The starting design was a 63-residue minibinder that rested its first and third helices against YjbR, a protein from Actinomycetes.

Target sequence: MTGESDDSDVVDPRIVARIRAICTGFPEVVEQRAWVGDRWRIRAATFAHVLLVSHGAPASYARAIGSDDIAVPVLTFSSAPPEIDALERIGLPFFRPRWSASVLGMVLPDPAAIDWDEVVELLTESYCLRAPCRLAALVDRPGD

Starting binder sequence: QRRLPRDRIRAITRENYGPHYERLGISEDEFVARVAARGPTNPEAAFMAGLPLVRQLRAELAQ

Here is the predicted structure of the unmutated complex.
């Protein structure tokens, strides 16, 4: 269509579909369409949330990205303290959502440039951090 | 399943949405009240409740 910003503040469906496929492969995951973006939960815990950062909101995300004016897809997930420390040192595409000490964010590039092996690894660890031990034990590690 | 205290809701919403309140035509107190009405029980829920509210308010201004 046009090159104007006529999108409705949604993440590219191709990105969402790949994340959904990863998340729904884990035991007992519930997909919940958030009012903004999509999230995947185990029991009462969200372990993955994908959303579009647009119009400078959420402000803490926009600040970390360094722009208020572009629309950027973001994936947030649970992470353990050593991993948060390591990934935060890298900087972008990683950033810290400031509403939780145990959640990390990742800016997503164009779909063709996403490192899906990395996304699988991050989401597998996120799920296992939130899931009851017996369910986490059922999860196959990324083999290759 | 206890509701998150109002002061915690205010802190989370201010951090993530506060820079937008004036241009959205809403006071901090009213934004906090609307999020609190959703009954969040944890920081994630408070954060999540603010996302659609910001989008709703922006859409109302675009009319």
């Amino acid at each position: 269509m046009t090159g104007e910003s006529d999108d409705s503040d949604v993440v590219d469906p191709r990105i969402v579909a790949r994340i959904r496929a990863i998340c729904t492969g884990f035991p007992e995951v519930v997909e919940q369409r958030a009012w903004v973006g999509d999230r995947w939960r185990i029991r009462a815990a969200t372990f993955a949330h994908v959303l579009l950062v647009s119009h400078g909101a959420p402000a803490s995300y926009a600040r970390a990205i360094g722009s208020d004016d572009i629309a950027v897809p973001v994936l947030t997930f649970s992470s353990a303290p050593p991993e948060i420390d390591a990934l935060e040192r890298i900087g972008l595409p990683f950033f810290r959502p400031r509403w939780s000490a145990s959640v990390l964010g990742m800016v997503l590039p164009d779909p063709a440039a996403i490192d899906w092996d990395e996304v699988v690894e991050l989401l597998t660890e996120s799920y296992c951090l939130r899931a009851p031990c017996r369910l986490a034990a059922l999860v196959d590690r990324p083999g290759d | 399943q206890r509701r998150l205290p109002r002061d915690r809701i205010r802190a989370i919403t201010r951090e993530n949405y506060g820079p937008h309140y004036e241009r959205l035509g809403i006071s901090e107190d009213e934004f906090v009240a609307r999020v609190a009405a959703r009954g969040p029980t944890n920081p994630e829920a408070a954060f999540m409740a603010g996302l659609p509210l910001v989008r709703q308010l922006r859409a109302e201004l675009a009319q």

On helix 1, binder Glu15, Asn16, Tyr17, Pro19 and His20 followed the target's surface from Gly56 to Arg63. On helix 3, binder Phe47 lay against target Pro58, Tyr61 and Trp99, with binder Leu51 packed nearby. Charged residues flanked this hydrophobic center: binder Glu44 paired with target Arg39, and binder Arg55 reached target Asp9.

Every structure and binding effect described here was predicted by computation, and none was measured. Each variant was made from, and compared with, the best design so far, called the reference.

The first variant carried the binder edit Pro52→Gln, and its predicted binding was much stronger. Proline had packed against target Trp35, whereas glutamine only grazed Trp35 and Val36. However, binder Met48 gained contact with target Val36 and Arg39, and binder Arg55 gained a hydrogen bond to the Trp35 backbone. Proline lacks the amide hydrogen that a helix needs, so removing it probably let helix 3 settle better. This variant became the reference.

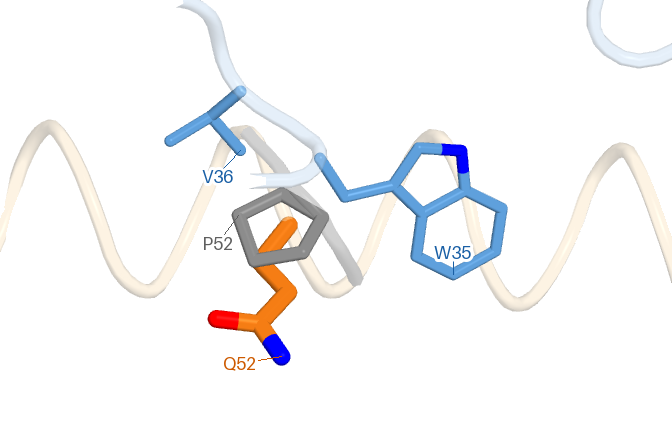
Pro52→Gln beside target Trp35 and Val36, with the old side chain in gray, the new one in orange and target residues in blue. Here and below, any dashes link polar atoms that lie close in one sampled model; only those that persist from model to model count as bonds in the text.

Arg55→Ile was expected to reduce affinity greatly. The arginine had formed a salt bridge with target Asp9 and hydrogen bonds to the backbone of target Trp35 and Leu52. Isoleucine's short, nonpolar side chain can do neither, which may be why no reliable bound structure emerged.

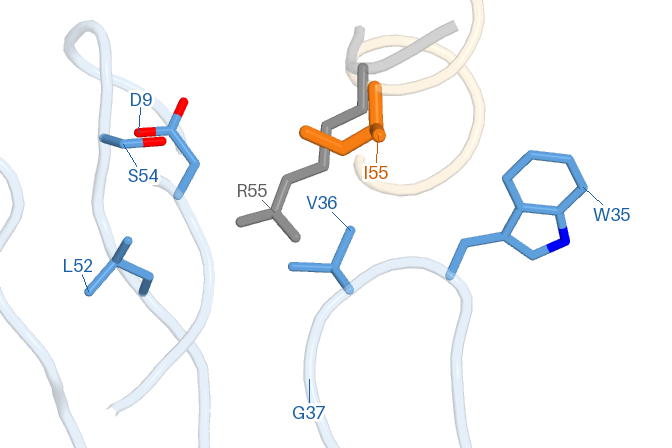
Arg55→Ile with target Asp9, Trp35 and Leu52.

With Asp7→Ala, Met48→Glu and Ala62→Arg together, predicted binding was much weaker. Binder Glu48 formed a salt bridge with target Arg39 and a hydrogen bond to the Trp35 backbone, while binder Arg55 lost its hold on Trp35. Position 7 stayed off the interface, and Arg62 only brushed target Ser5 and Asp6. These contacts did not explain so large a loss.

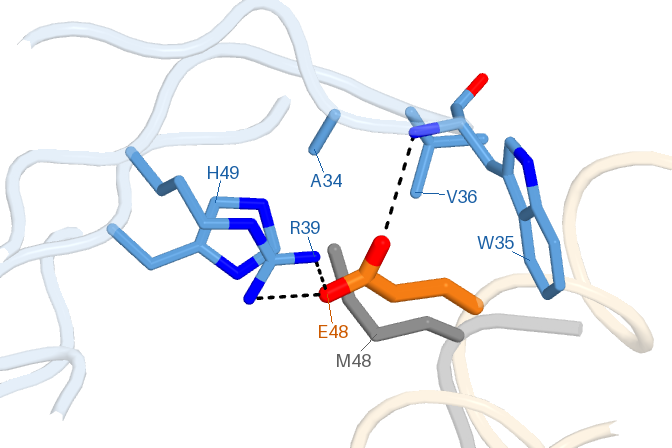
Met48→Glu with target Trp35, Val36, Arg39 and His49.

The combination of Arg8→Gln, His20→Asp, Pro43→Ala and Met48→Asp was expected to enhance affinity. Where methionine had merely packed against target Arg39, Asp48 formed a salt bridge. Binder Asn16 gained hydrogen bonds to the backbone of target Ser60 and Arg98. Meanwhile, Asp20 lost the histidine's hydrogen bond to target Gly56, Ala43 drew away from target Trp99, and position 8 remained out of contact. The new charge pair may have helped, although the variant with Glu48 had formed one too. All four edits passed into the reference.

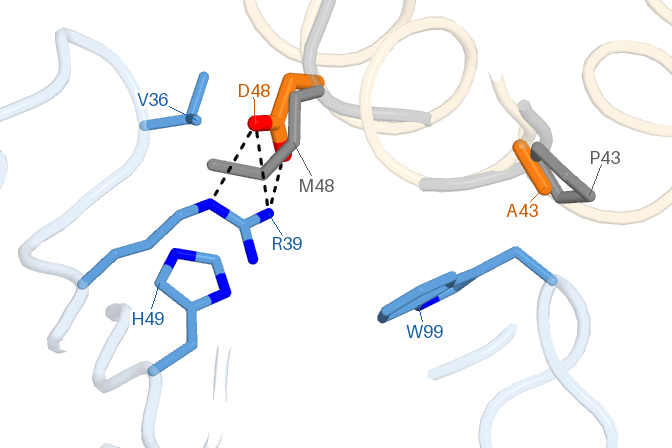
Met48→Asp and Pro43→Ala with target Val36, Arg39, His49 and Trp99.

Predicted binding was far weaker for a variant carrying Asp20→Thr, Phe47→Leu, Leu51→Phe and Gln52→Tyr. No dependable model of the complex was obtained. Binder Phe47 and Leu51 had both packed against target Pro58, so shrinking one and enlarging the other may have spoiled the central fit, though the other edits could have contributed.

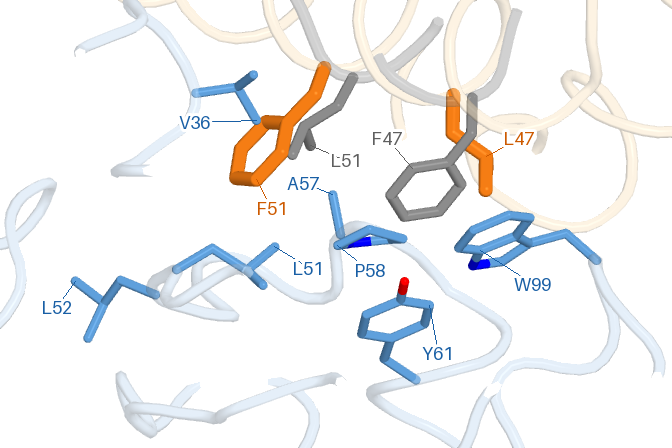
Leu51→Phe and Phe47→Leu with target Val36, Pro58, Tyr61 and Trp99.

Gln52→Phe alone left predicted affinity essentially unchanged. Phenylalanine lay against target Trp35, as glutamine did in the reference, and binder Arg38 also came into contact with that ring. The position apparently accepted either a polar or an aromatic side chain. The edit was not adopted at this step.

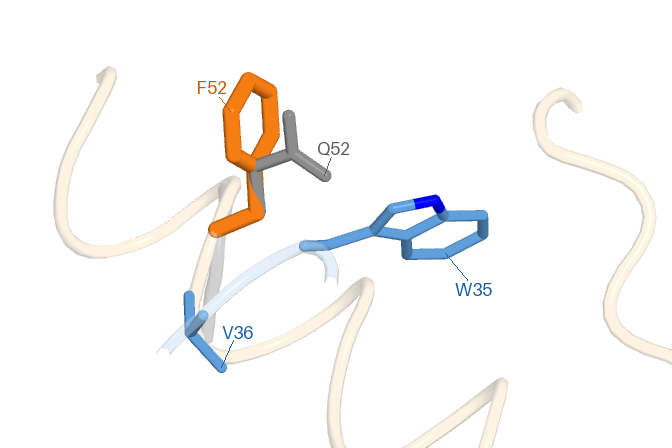
Gln52→Phe beside target Trp35 and Val36.

Ala49→Lys was expected to reduce affinity. Neither side chain made steady contact with the target, yet binder Asn16 lost the backbone hydrogen bonds it had gained with target Ser60 and Arg98. The effect was presumably indirect, and its cause was unclear.

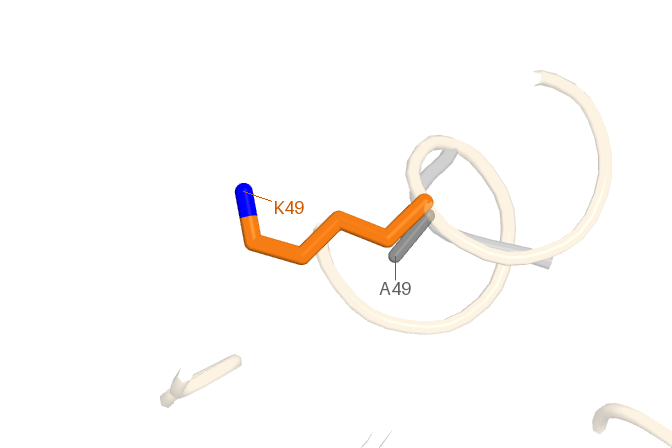
Ala49→Lys, with no target residue near enough to be drawn.

Another variant combined Glu15→Tyr, Leu51→Phe, Gln52→Val and Arg58→Tyr, and predicted binding fell sharply. Its placement on the target was uncertain. In the reference, binder Glu15 had paired with target Arg63, and binder Arg58 with target Asp9, salt bridges that tyrosine cannot form. Their removal and the added bulk at position 51 were both plausible causes.

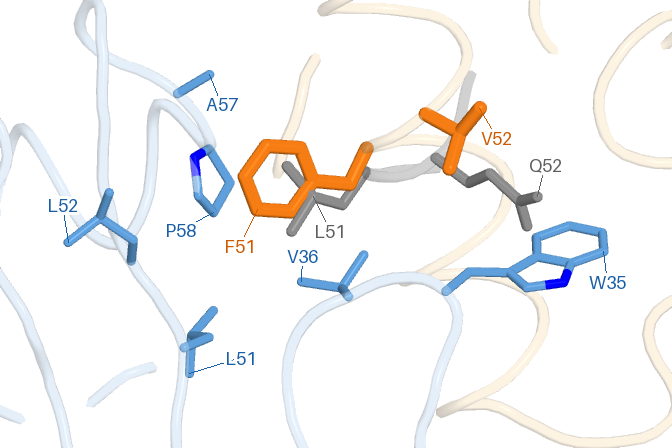
Leu51→Phe and Gln52→Val with target Trp35, Val36, Ala57 and Pro58.

The single edit Phe47→His made predicted binding much weaker. Histidine touched the same target residues, Pro58, Tyr61 and Trp99, so the explanation probably lay in the quality of the packing. Its smaller, polar ring is costlier to strip of water and offers less hydrophobic surface to proline and aromatic neighbors.

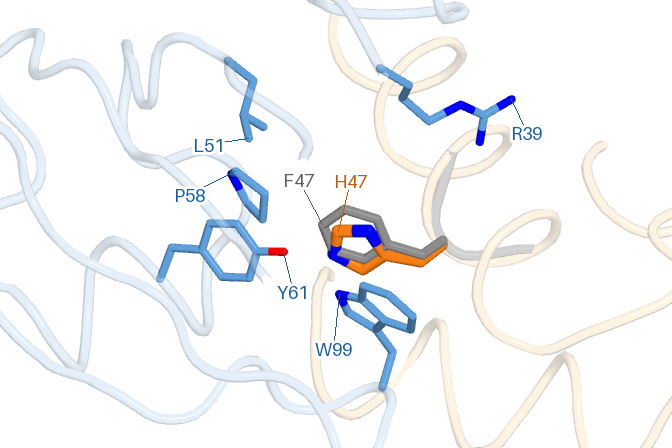
Phe47→His with target Pro58, Tyr61 and Trp99.

Together, Thr13→Ser, Ser27→Thr, Phe47→Val and Gln52→Pro were expected to reduce affinity severely. The binder could not be placed with confidence. Positions 13 and 27 had been off the interface, making the other edits likelier causes: valine removed the ring beside target Pro58, Tyr61 and Trp99, and proline returned to helix 3.

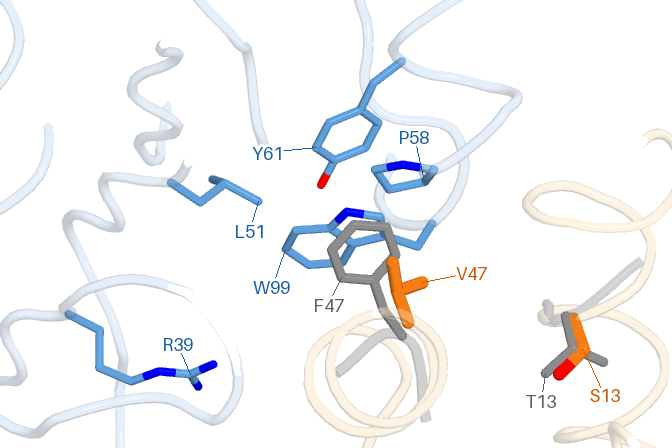
Phe47→Val and Thr13→Ser, with target Pro58, Tyr61 and Trp99.

For Asn16→Thr, Glu44→Phe and Leu51→Phe, predicted binding was far weaker. Binder Thr16 lost the asparagine's hydrogen bonds to target Ala59, Ser60 and Arg98. Phe44 packed broadly but gave up salt bridges with target Arg39 and Arg41 and a hydrogen bond to Thr46, and binder Asp48 also parted from Arg39. Phe51 kept the leucine's neighbors and reached the target's own Leu51. The extra packing apparently could not replace the polar interactions.

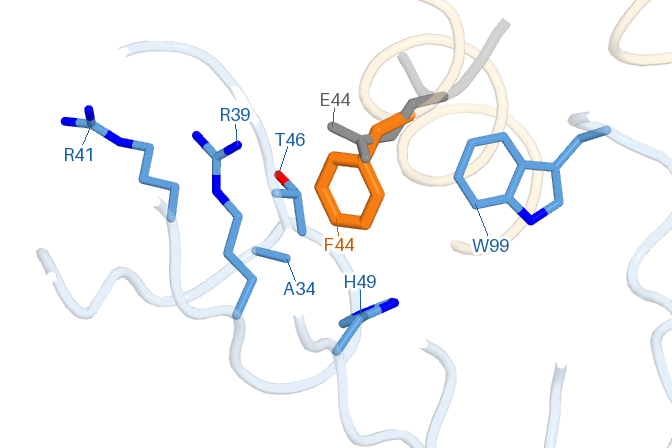
Glu44→Phe with target Arg39, Arg41, Thr46 and Trp99.

Ala45→Glu had no appreciable effect on predicted affinity. Unlike alanine, glutamate reached target Trp35, and binder Arg38, Asp48 and Ala49 gathered against the same residue. This added contact brought no computed benefit, and the reference stayed as it was.

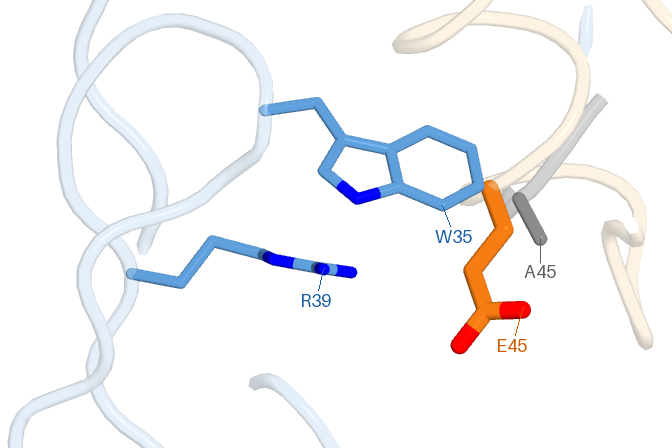
Ala45→Glu with target Trp35 and Arg39.

When Glu22→Arg, Ala45→Glu and Gln52→Phe were combined, predicted binding was stronger. Binder Glu45 now formed a salt bridge with target Arg39, taking over from Asp48, while Phe52 packed against target Trp35. Position 22 stayed off the interface, but nearby binder Asp20 gained a hydrogen bond to the backbone of target Ala59. Because the edits at 45 and 52 had each been neutral alone, the gain could have come from Arg22 or from the combination. This variant became the reference.

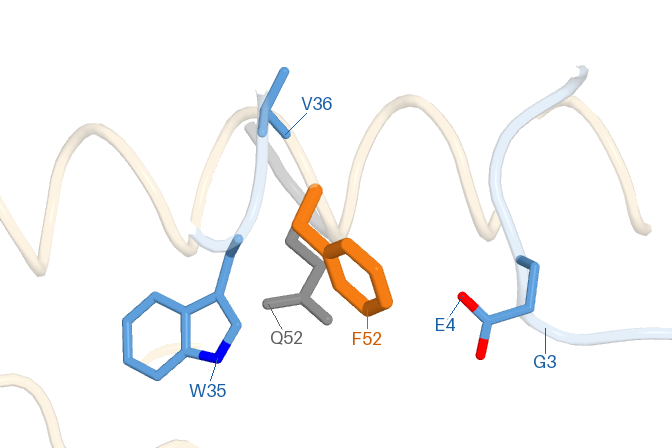
Gln52→Phe with target Trp35 and Val36.

A variant with Tyr17→Arg, Leu51→Phe and Ala59→Leu was expected to reduce affinity substantially. It yielded no convincing bound arrangement. Binder Tyr17 and Leu51 had both rested on target Pro58, while binder Ala59 had made no steady contact. Introducing charge and bulk around the target's proline may have disrupted that packing.

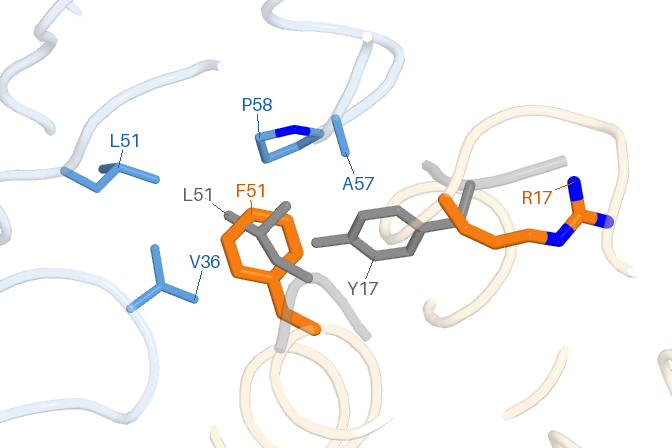
Leu51→Phe and Tyr17→Arg with target Val36, Leu51, Ala57 and Pro58.

Phe47→Leu, Arg55→Asn and Arg58→Tyr together gave much weaker predicted binding. Binder Leu47 no longer reached target Tyr61. Asn55 hydrogen-bonded to target Ser54 but lost the arginine's links to target Asp9 and Leu52, while Tyr58 kept the contact with target His55. The shorter side chains at 47 and 55 were the likeliest causes.

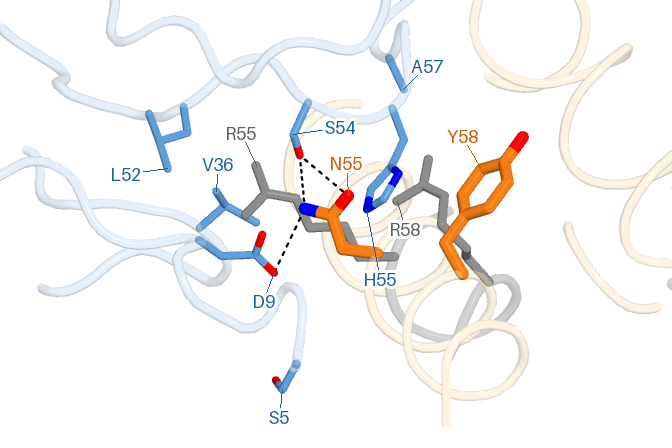
Arg55→Asn and Arg58→Tyr with target Asp9, Leu52, Ser54 and His55.

With Glu15→Leu, Phe47→Leu and Arg55→Lys, a large reduction in affinity was expected. Binder Leu15 lost the salt bridge that glutamate had made with target Arg98 in this reference, though Leu47 kept the phenylalanine's neighbors. Lys55 preserved the salt bridge with target Asp9 and bonded to Ser54, but lost the hydrogen bonds to the backbone of Asp9 and Leu52. Arginine's branched tip may matter as well as its charge, although lysine was not tested alone.

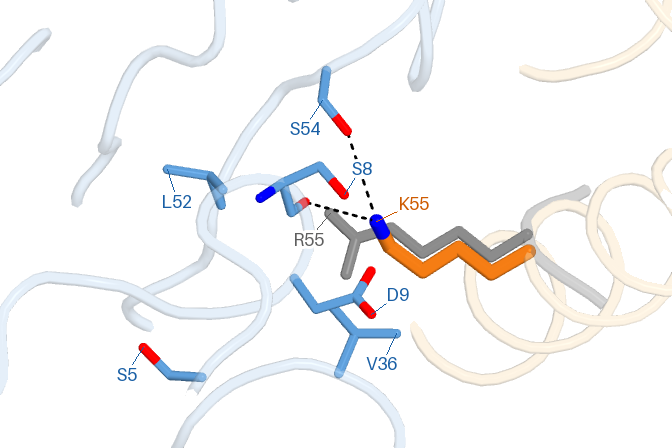
Arg55→Lys with target Asp9, Val36, Leu52 and Ser54.

The best design overall was the reference formed by adding Glu22→Arg, Ala45→Glu and Gln52→Phe. It also retained Arg8→Gln, His20→Asp, Pro43→Ala and Met48→Asp. Its interface was modelled with confidence, and its predicted binding was much stronger than that of the starting design.

Final binder sequence: QRRLPRDQIRAITRENYGPDYRRLGISEDEFVARVAARGPTNAEEAFDAGLFLVRQLRAELAQ

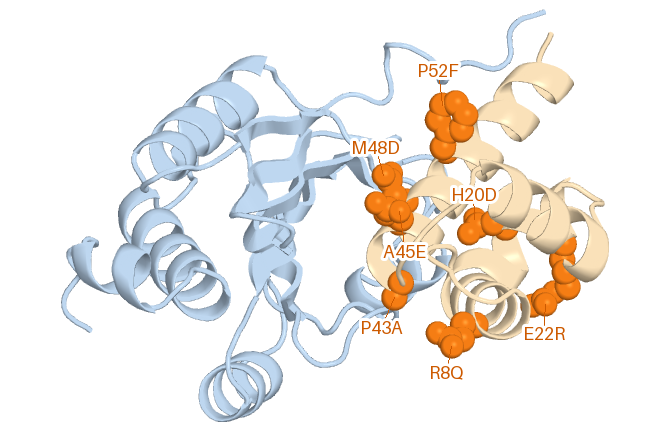
The whole final complex, with the target in pale blue, the binder in pale orange and side chains that differ from the start as orange spheres.

Against this target, the predictions favored a hydrophobic center of binder Phe47, Leu51 and Tyr17 around target Pro58, with Phe47 also meeting Tyr61 and Trp99. Around it they favored arginine at binder position 55 for target Asp9 and nearby backbone, and acidic side chains at 44 and at 45 or 48 for target Arg39. The favored designs also kept binder Asn16, hydrogen-bonded to target Ala59 and Ser60, and binder Glu15, paired with a target arginine, though neither was edited alone. Binder position 52, beside target Trp35, accepted glutamine or phenylalanine.

The predictions most clearly disfavored histidine at binder position 47, isoleucine at 55, proline at 52 and, less strongly, lysine at 49. Smaller aliphatic residues at 47, asparagine or lysine at 55, and phenylalanine at 51 always accompanied much weaker predicted binding, but were tried only alongside other edits.